Designing an antibody Fv against the molybdopterin synthase sulfur carrier subunit

The target, the molybdopterin synthase sulfur carrier subunit from Gammaproteobacteria (residues unprefixed): MIKVLFFARVRDQVGCNELEVELPDTVSNVGAFTDLLKSRNQACRDALSNPNILVAVNQEMASSQTTVEDGDEIAYFPPVTGG

The starting Fv (heavy chain H:, light chain L:, each numbered sequentially): VH: QVQLVQSGAEVKKPGSSVKVSCKASGYSIRDYLMEWVRQAPGQGLEWMGIIFLKFNQIDYNQRFKGRVTITADESTSTAYMELSSLRSEDTAVYYCARSDINHYYQLDLWGQGTLVTVSS VL: DIVMTQTPLSLSVTPGQPASISCRSSQSLRDGGRDRYLHWYLQKPGQSPQLLIYEVSNRASGVPDRFSGSGSGTDFTLKISRVEAEDVGVYYCMQALQGPFTFGQGTKLEIK

Backbone model:
């Protein structure tokens, strides 16, 4: 299980502040996991398709290539203010 | 109790730097953001920048680009703001304030302010 | 930068009478169909600012219900239904939609 956290406008767009998601064997990185969430429903697709949204894995900033493992915490949030 | 306590007043020469500290107690500085706001004598409030320590995200008001450095140290529960190349118009009270990203950056807790006077 | 304009800049009110402060932004603060990025602060004489109203209309902890906030888009209002002596100070609106965050010029409230 992956614990997924949503902050600020991402939380509002998705409609919840957290989810628990089963990690399929075929999903091994942040990019693939984010695509999994986008397939979940239109709200996730809309929120997570914004290229400015940041991702952290276990409180460390991540890229689409960052490894995801069972038990990880993945956070999606907007940048702290422009600039 | 929850509070922010800032370092004491400073008198500085033009061209020098100042570093103001802001010690948080009663909560974890990883769980909130810290913002810095200044107020020149008899003037309004001016936002300087923000740090989200949890994800090491920092942003500055471009007005201060290159002169402001905001840092924080979780082990001492202390945030810092350093302003370099000081000029007389930098004379102001400098505030730290706690912010919550999930409540859209409301500043729900303020330090007592630190007067920085820049005079030749 | 988003410019925040407050009116009036100074307000003198008889105790027990209502007061109203307007805050206008140079661009809409609406995001995702919601107005959430507008906050109000009160700076009492000799004190640090304190949060008064957050997310347009929510009273901060300990703020009396005679204070209310409203508005949307570019136009926001802070109202005090019955002004009391303890309400004196400078009121600031702030936008937090995009950096740099900006404040209105302040409205000084005094008792007649």
């Amino acid at each position: 299980m992956i614990k997924v956290l949503f902050f600020a406008r991402v939380r509002d767009q998705v409609g919840c502040n957290e989810l628990e998601v089963e990690l399929p064997d075929t999903v091994s990185n942040v990019g693939a996991f984010t695509d999994l969430l986008k397939s979940r429903n239109q709200a996730c697709r809309d929120a997570l398709s914004n290229p400015n949204i940041l991702v952290a894995v276990n409180q460390e900033m991540a890229s689409s290539q960052t490894t995801v493992e069972d038990g990880d915490e993945i956070a999606y949030f907007p940048p702290v203010t422009g600039g | 109790q929850v509070q922010l306590v800032q370092s004491g007043a400073e008198v500085k020469k033009p061209g020098s730097s100042v570093k103001v500290s802001c010690k948080a107690s009663g909560y974890s500085i990883r769980d909130y953001l810290m913002e810095w706001v200044r107020q020149a004598p008899g003037q309004g409030l001016e936002w300087m920048g923000i740090i989200f320590l949890k994800f090491n995200q920092i942003d500055y008001n471009q007005r201060f680009k290159g002169r402001v450095t905001i840092t924080a140290d979780e082990s001492t529960s202390t945030a810092y703001m350093e302003l370099s190349s000081l000029r007389s118009e930098d004379t102001a009270v400098y505030y730290c304030a706690r912010s919550d990203i999930n409540h859209y950056y409301q500043l729900d807790l303020w330090g007592q302010g630190t007067l920085v006077t820049v005079s030749s | 930068d988003i410019v925040m304009t407050q009116t009036p800049l100074s307000l003198s009110v008889t105790p027990g009478q209502p007061a109203s402060i307007s805050c206008r932004s140079s661009q809409s603060l609406r995001d995702g169909g919601r107005d959430r990025y507008l906050h109000w602060y009160l700076q009492k004489p000799g004190q640090s600012p304190q949060l008064l109203i957050y997310e347009v209309s929510n009273r901060a902890s300990g703020v009396p219900d005679r204070f209310s906030g409203s508005g949307s888009g570019t136009d926001f209002t802070l109202k005090i239904s019955r002004v009391e002596a303890e309400d004196v100070g400078v009121y600031y609106c702030m936008q937090a939609l995009q950096g740099p965050f900006t404040f209105g010029q302040g409205t000084k409230l005094e008792i007649k």

All structures and binding changes here are computed predictions, not measurements.

1. Q: In CDR-H2, H:Phe55 rests against the target's Ala56, Gln59 and Phe77, while H:Asn56 has no lasting contact. How would binding shift with H:Phe55 to Tyr and H:Asn56 to Arg? A: It is predicted to strengthen, and this variant becomes the parent, the design on which further replacements are made. The tyrosine keeps the old contacts and adds Phe7 and Ala75. The arginine forms a salt bridge with Glu60 and a hydrogen bond to the Gln59 backbone. Broader packing and charge pairing may both help, but their shares cannot be separated.

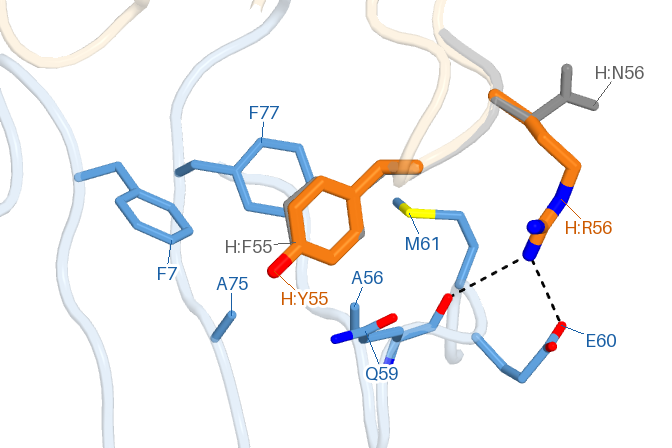
H:Phe55 to Tyr and H:Asn56 to Arg near Phe7, Gln59, Glu60 and Phe77, with old side chains gray, new ones orange and target residues blue. These views use one predicted model apiece and draw its polar contacts as dashes; a bond that most other predictions lack is treated as absent in the text.

2. Q: H:Tyr104 in CDR-H3 touches Ala8 and hydrogen-bonds to Arg11 and Asp12. Would we regret ordering H:Tyr104 to Asp? A: Not really; predicted binding is about the same, and the parent stays. Aspartate makes no persistent contact, and H:Leu33 leaves Val80. The tyrosine's bonds may be worth little overall, since polar groups give up bonds to water to form them.

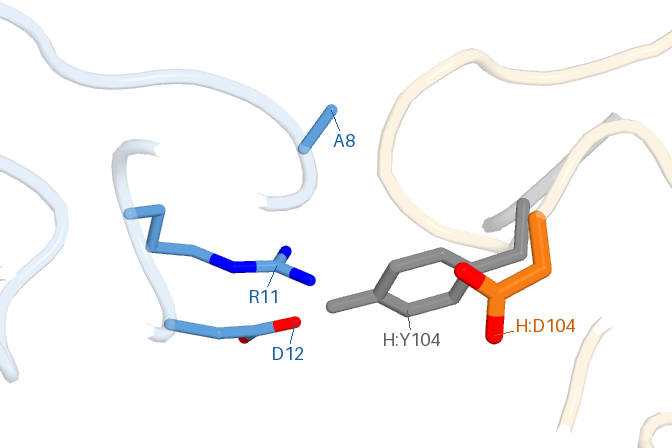
H:Tyr104 to Asp, with the target's Ala8, Arg11 and Asp12.

3. Q: H:Asn102 in CDR-H3 hydrogen-bonds to the Ala8 backbone, lies against Arg11 and bonds to that arginine through its own backbone. Does the H:Asn102 to Glu variant hold on more tightly? A: Seemingly not; its modelled grip loosens. Glutamate gains a salt bridge with Arg11 and touches Phe7, and new contacts appear elsewhere with Arg9 and Asp12. However, the Ala8 bond goes, as does the bond from H:Arg56 to Gln59. The longer, charged side chain may fit this spot beside the target's backbone less well.

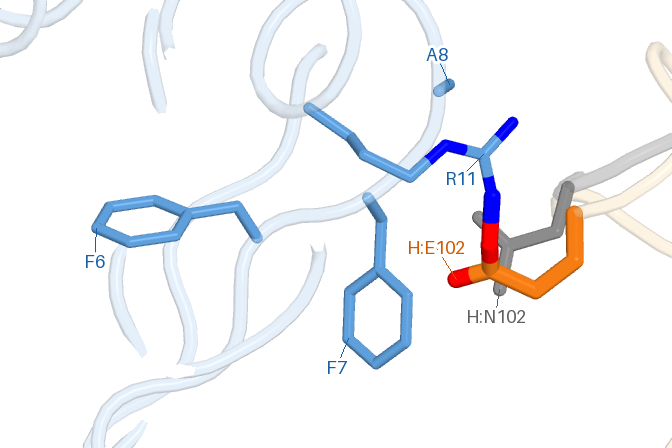
H:Asn102 to Glu, with the target's Phe7, Ala8 and Arg11.

4. Q: L:Tyr37 in CDR-L1 only grazes Arg9. If we swap in L:Tyr37 to His, does the binder hold on any differently? A: Not really; computed binding is much as before, and tyrosine stays. Histidine finds no stable partner, and the original contact is probably too faint to be missed.

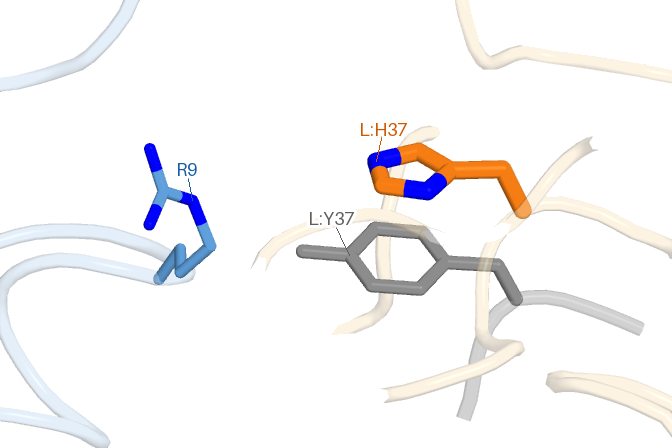
L:Tyr37 to His, beside the target's Arg9.

5. Q: H:Gln57 in CDR-H2 lies against Met61 and Val80. Rank H:Gln57 to Val against the parent: which binds more strongly? A: The parent, by a wide predicted margin. Valine touches the same residues, but H:Leu33 and H:Phe52 lose Val80, and the framework's H:Trp47 loses Thr81. A short side chain that branches close to the backbone may disturb how its neighbours meet this target loop.

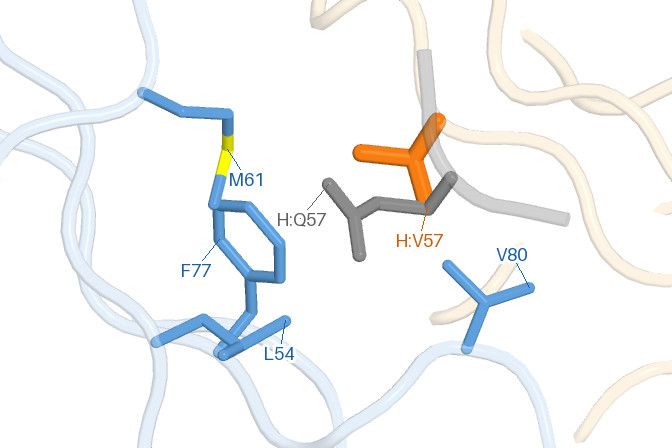
H:Gln57 to Val, with the target's Leu54, Met61, Phe77 and Val80.

6. Q: H:Asp100 in CDR-H3 has no consistent contact with the target. Does H:Asp100 to Arg give the target a stronger partner than the parent? A: No, it is predicted to give a far weaker one. The variant cannot be placed reliably on the target, so contacts offer no explanation. One possibility is that aspartate supports the shape of CDR-H3, which a bulky residue of opposite charge upsets.

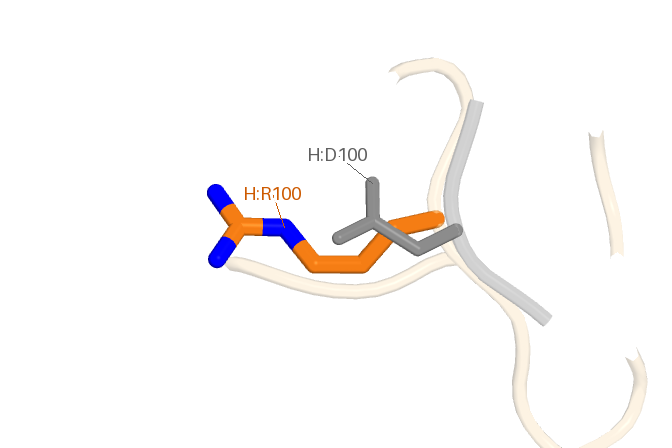
H:Asp100 to Arg, with no target residue near enough to draw.

7. Q: H:Tyr55 meets Phe7, Ala56, Gln59, Ala75 and Phe77, while H:Asn102 engages Ala8 and Arg11. How would binding shift with H:Tyr55 to Phe and H:Asn102 to Asp? A: It is expected to weaken. Aspartate keeps the asparagine's contacts, adding Phe7 and a salt bridge with Arg11. Phenylalanine, though, gives up Phe7 and Ala75, and H:Arg56 loses its links to Gln59 and Glu60. The losses in CDR-H2 are a plausible cause, although neither replacement is tested alone.

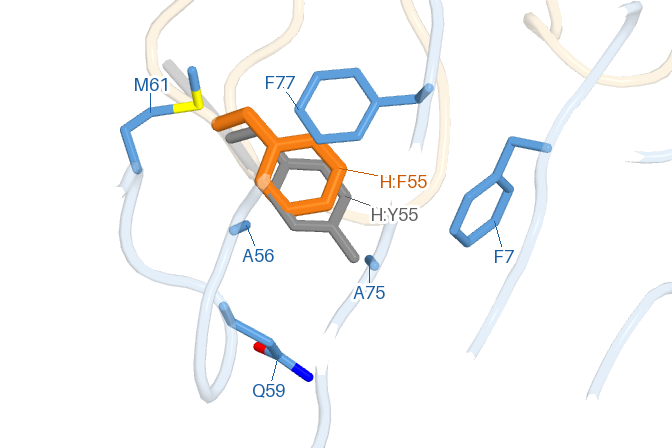
H:Tyr55 to Phe, with the target's Phe7, Ala56, Gln59, Ala75 and Phe77.

8. Q: H:Asn102 bonds to Ala8 and Arg11, and L:Gly99 in CDR-L3 shares a backbone-to-backbone hydrogen bond with Thr81. Would we regret ordering H:Asn102 to Gln with L:Gly99 to Ser? A: Probably; predicted binding gets worse. Glutamine keeps the old contacts, touches Phe7 and adds bonds to Arg11 and the Phe6 backbone. Serine loses the Thr81 bond and merely brushes Gly82, while H:Leu33, H:Trp47 and H:Arg56 also shed contacts. Glycine may permit a backbone shape that serine disfavors, but either replacement could be responsible.

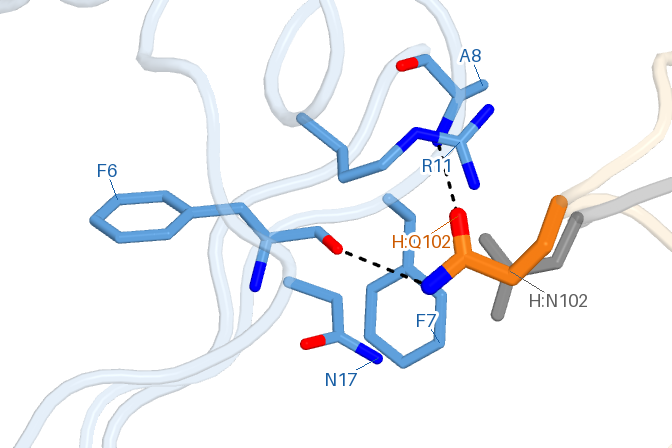
H:Asn102 to Gln, with the target's Phe6, Phe7, Ala8 and Arg11.

9. Q: L:Phe101 in CDR-L3 leans on Thr81. If we swap in L:Phe101 to His, does the hold change? A: Not really; the modelled hold is similar, and the parent is kept. Histidine has no lasting contact, which suggests that the phenyl ring's contact with Thr81 contributes little.

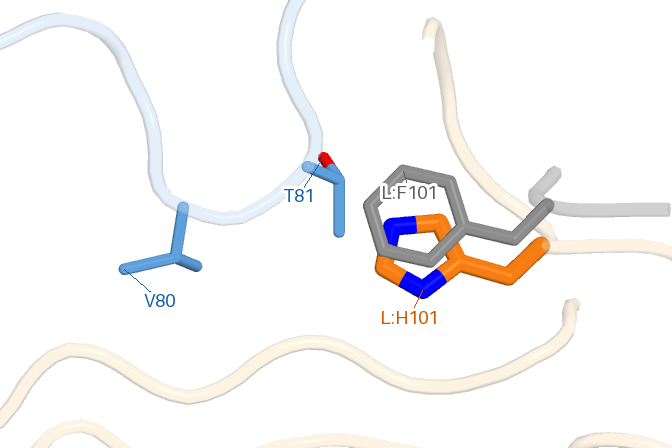
L:Phe101 to His, with the target's Val80 and Thr81.

10. Q: H:Tyr104 touches Ala8 and bonds to Arg11 and Asp12. With H:Tyr104 to Trp swapped in, does the binder hold on any differently? A: Yes, its predicted hold weakens. Tryptophan lies against Asp12 and bonds to it, but leaves Ala8 and Arg11. L:Arg36 and L:Tyr37 gain contacts, while H:Arg56 loses its bond to Gln59. Since the small aspartate is tolerated here, extra bulk is a likelier cause than the loss of tyrosine's contacts.

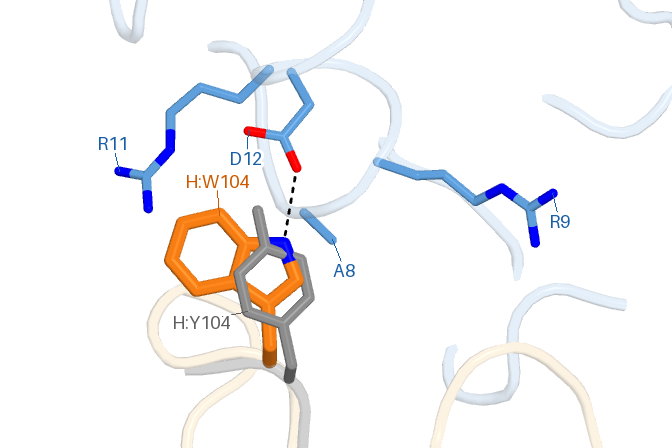
H:Tyr104 to Trp, with the target's Ala8, Arg9, Arg11 and Asp12.

11. Q: L:Asp31 in CDR-L1 forms a salt bridge with Arg9. Rank L:Asp31 to Trp against the parent: which binds more strongly? A: The parent is predicted to. Tryptophan lies along Arg9 and bonds to its backbone, but cannot pair with its charge. Other residues gain contacts with Asp12, while links to Ala8, Gln59 and Val80 are lost. A small acid probably suits this arginine better than a large ring does.

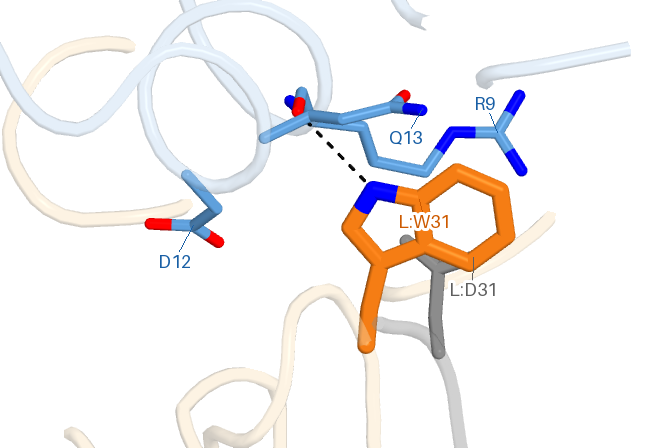
L:Asp31 to Trp, with the target's Arg9, Asp12 and Gln13.

12. Q: H:Phe52 in CDR-H2 touches Val80. Does H:Phe52 to Trp give the target a stronger partner than the parent? A: Yes, a far stronger one by prediction, and it becomes the new parent. Tryptophan keeps Val80 and reaches Phe7 and Phe77, although H:Leu33 loses its contact with Val80. The larger indole ring probably buries more of this hydrophobic patch, spanning the target's strands and the adjoining loop.

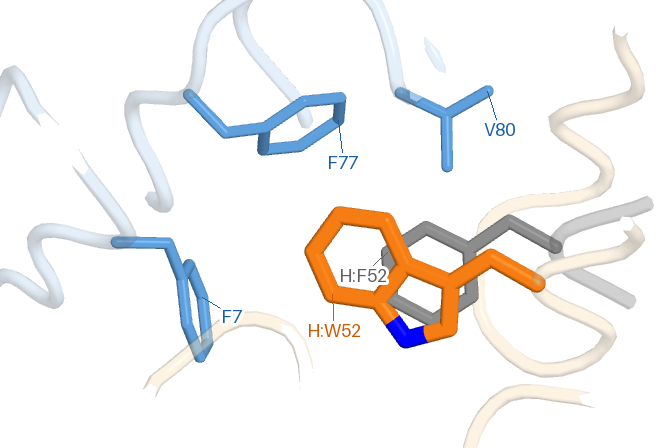
H:Phe52 to Trp, with the target's Phe7, Phe77 and Val80.

13. Q: In CDR-H2, H:Ile50 touches Val80, and H:Asp59 sits against Thr81 and hydrogen-bonds to it. How would binding shift with H:Ile50 to Met and H:Asp59 to Leu? A: It is predicted to weaken greatly. Methionine still meets Val80, and leucine touches Val80 and Thr81, but the hydrogen bond is gone. H:Trp47 also loses Thr81, and H:Tyr105 loses Val80. Depriving threonine of a polar partner may be costly, though the methionine could share the blame.

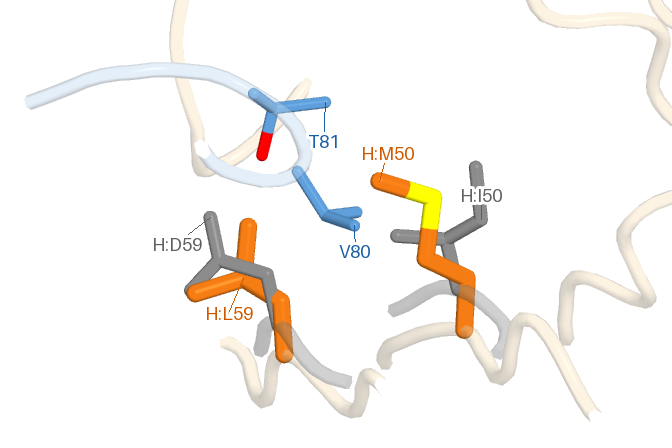
H:Ile50 to Met and H:Asp59 to Leu, with the target's Val80 and Thr81.

14. Q: H:Ile101 in CDR-H3 rests on Phe7 and Ala8, while L:Leu97 in CDR-L3 skims Thr81 and Gly82. Would we regret ordering H:Ile101 to Met with L:Leu97 to Ser? A: Not really; computed binding is essentially unchanged, and neither is carried forward. Methionine keeps Ala8 and trades Phe7 for Pro78 and Val80, as H:Asn102 picks up Phe7. Serine makes only glancing contacts. This looks like an even exchange, though opposing effects could be cancelling.

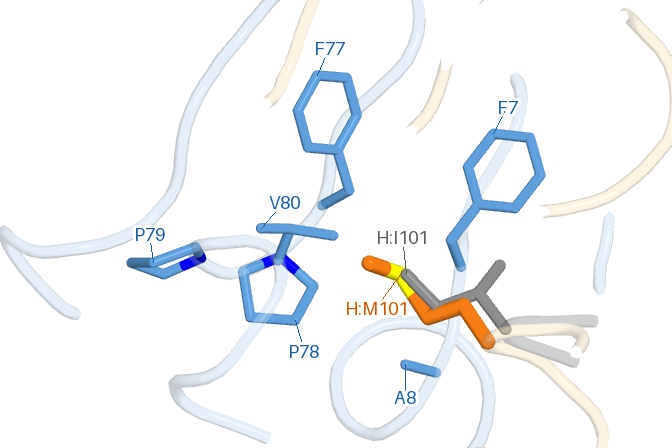
H:Ile101 to Met, with the target's Phe7, Ala8, Pro78 and Val80.

15. Q: H:Arg56 in CDR-H2 pairs with Glu60. Does the H:Arg56 to Tyr variant hold on more tightly? A: Seemingly not; its predicted grip loosens. Tyrosine just grazes Gln59, and the salt bridge disappears. As this replacement comes alone, it supports the idea that the charge pair is useful.

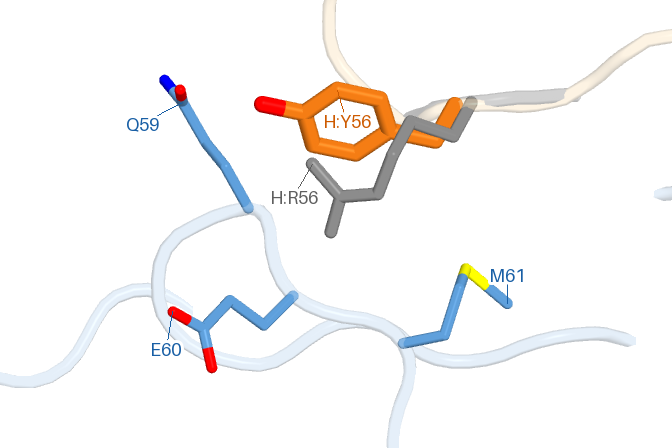
H:Arg56 to Tyr, with the target's Gln59, Glu60 and Met61.

16. Q: L:Gly32 in CDR-L1 makes no sustained contact. If we swap in L:Gly32 to Leu, does the binder hold on any differently? A: Yes, it is predicted to hold on better, and the variant becomes the parent. Leucine settles against Arg9, Asp12 and Gln13 on the target's helix. Even polar residues have nonpolar stretches of side chain, and leucine probably covers surface that glycine cannot reach.

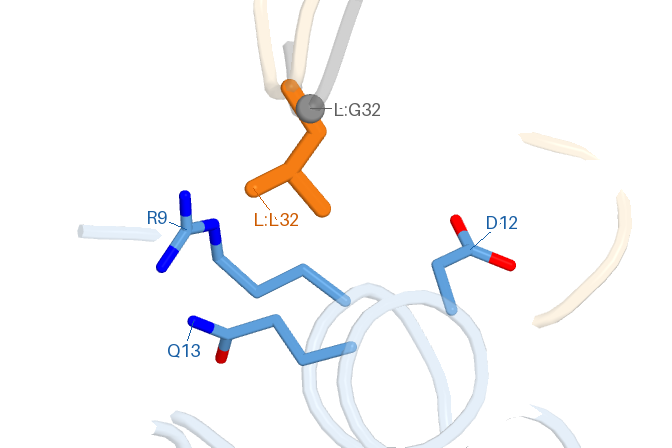
L:Gly32 to Leu, with the target's Arg9, Asp12 and Gln13.

The best design overall carries H:Phe52 to Trp, H:Phe55 to Tyr, H:Asn56 to Arg and L:Gly32 to Leu. It is predicted to bind far better than the starting Fv, and its interface is modelled with confidence.

Its sequence is: VH: QVQLVQSGAEVKKPGSSVKVSCKASGYSIRDYLMEWVRQAPGQGLEWMGIIWLKYRQIDYNQRFKGRVTITADESTSTAYMELSSLRSEDTAVYYCARSDINHYYQLDLWGQGTLVTVSS VL: DIVMTQTPLSLSVTPGQPASISCRSSQSLRDLGRDRYLHWYLQKPGQSPQLLIYEVSNRASGVPDRFSGSGSGTDFTLKISRVEAEDVGVYYCMQALQGPFTFGQGTKLEIK

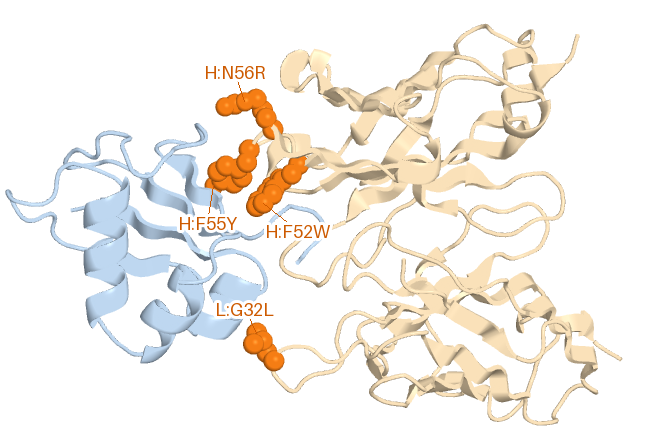
The whole final complex, with the target pale blue, the binder pale orange and the side chains that differ from the start as orange spheres.

What does this target want from a binder? The predictions favor large aromatic side chains over its Phe7, Phe77 and Val80 patch, most clearly H:Trp52, with H:Tyr55 alongside. Around that patch they favor complementary charges, with H:Arg56 facing Glu60 and L:Asp31 facing Arg9, and a nonpolar L:Leu32 against the helix. L:Arg36 also pairs with Asp12 and H:Arg30 bonds to Gln59, although neither is tested.

They also favor keeping H:Gln57 beside Met61 and Val80, the compact, neutral H:Asn102 beside Ala8 and Arg11, and H:Asp100 despite its lack of direct contact. The hydrogen bonds from H:Asp59 and L:Gly99 to Thr81 appear worth preserving, though that evidence comes from paired replacements. L:Tyr37 and L:Phe101 each tolerate histidine, and H:Tyr104 tolerates aspartate.

The predictions argue against tryptophan in place of H:Tyr104 or L:Asp31, valine in place of H:Gln57 and arginine in place of H:Asp100. Added contacts alone are a poor guide: modelled binding improves where a side chain reaches new surface while keeping the contacts its position already makes.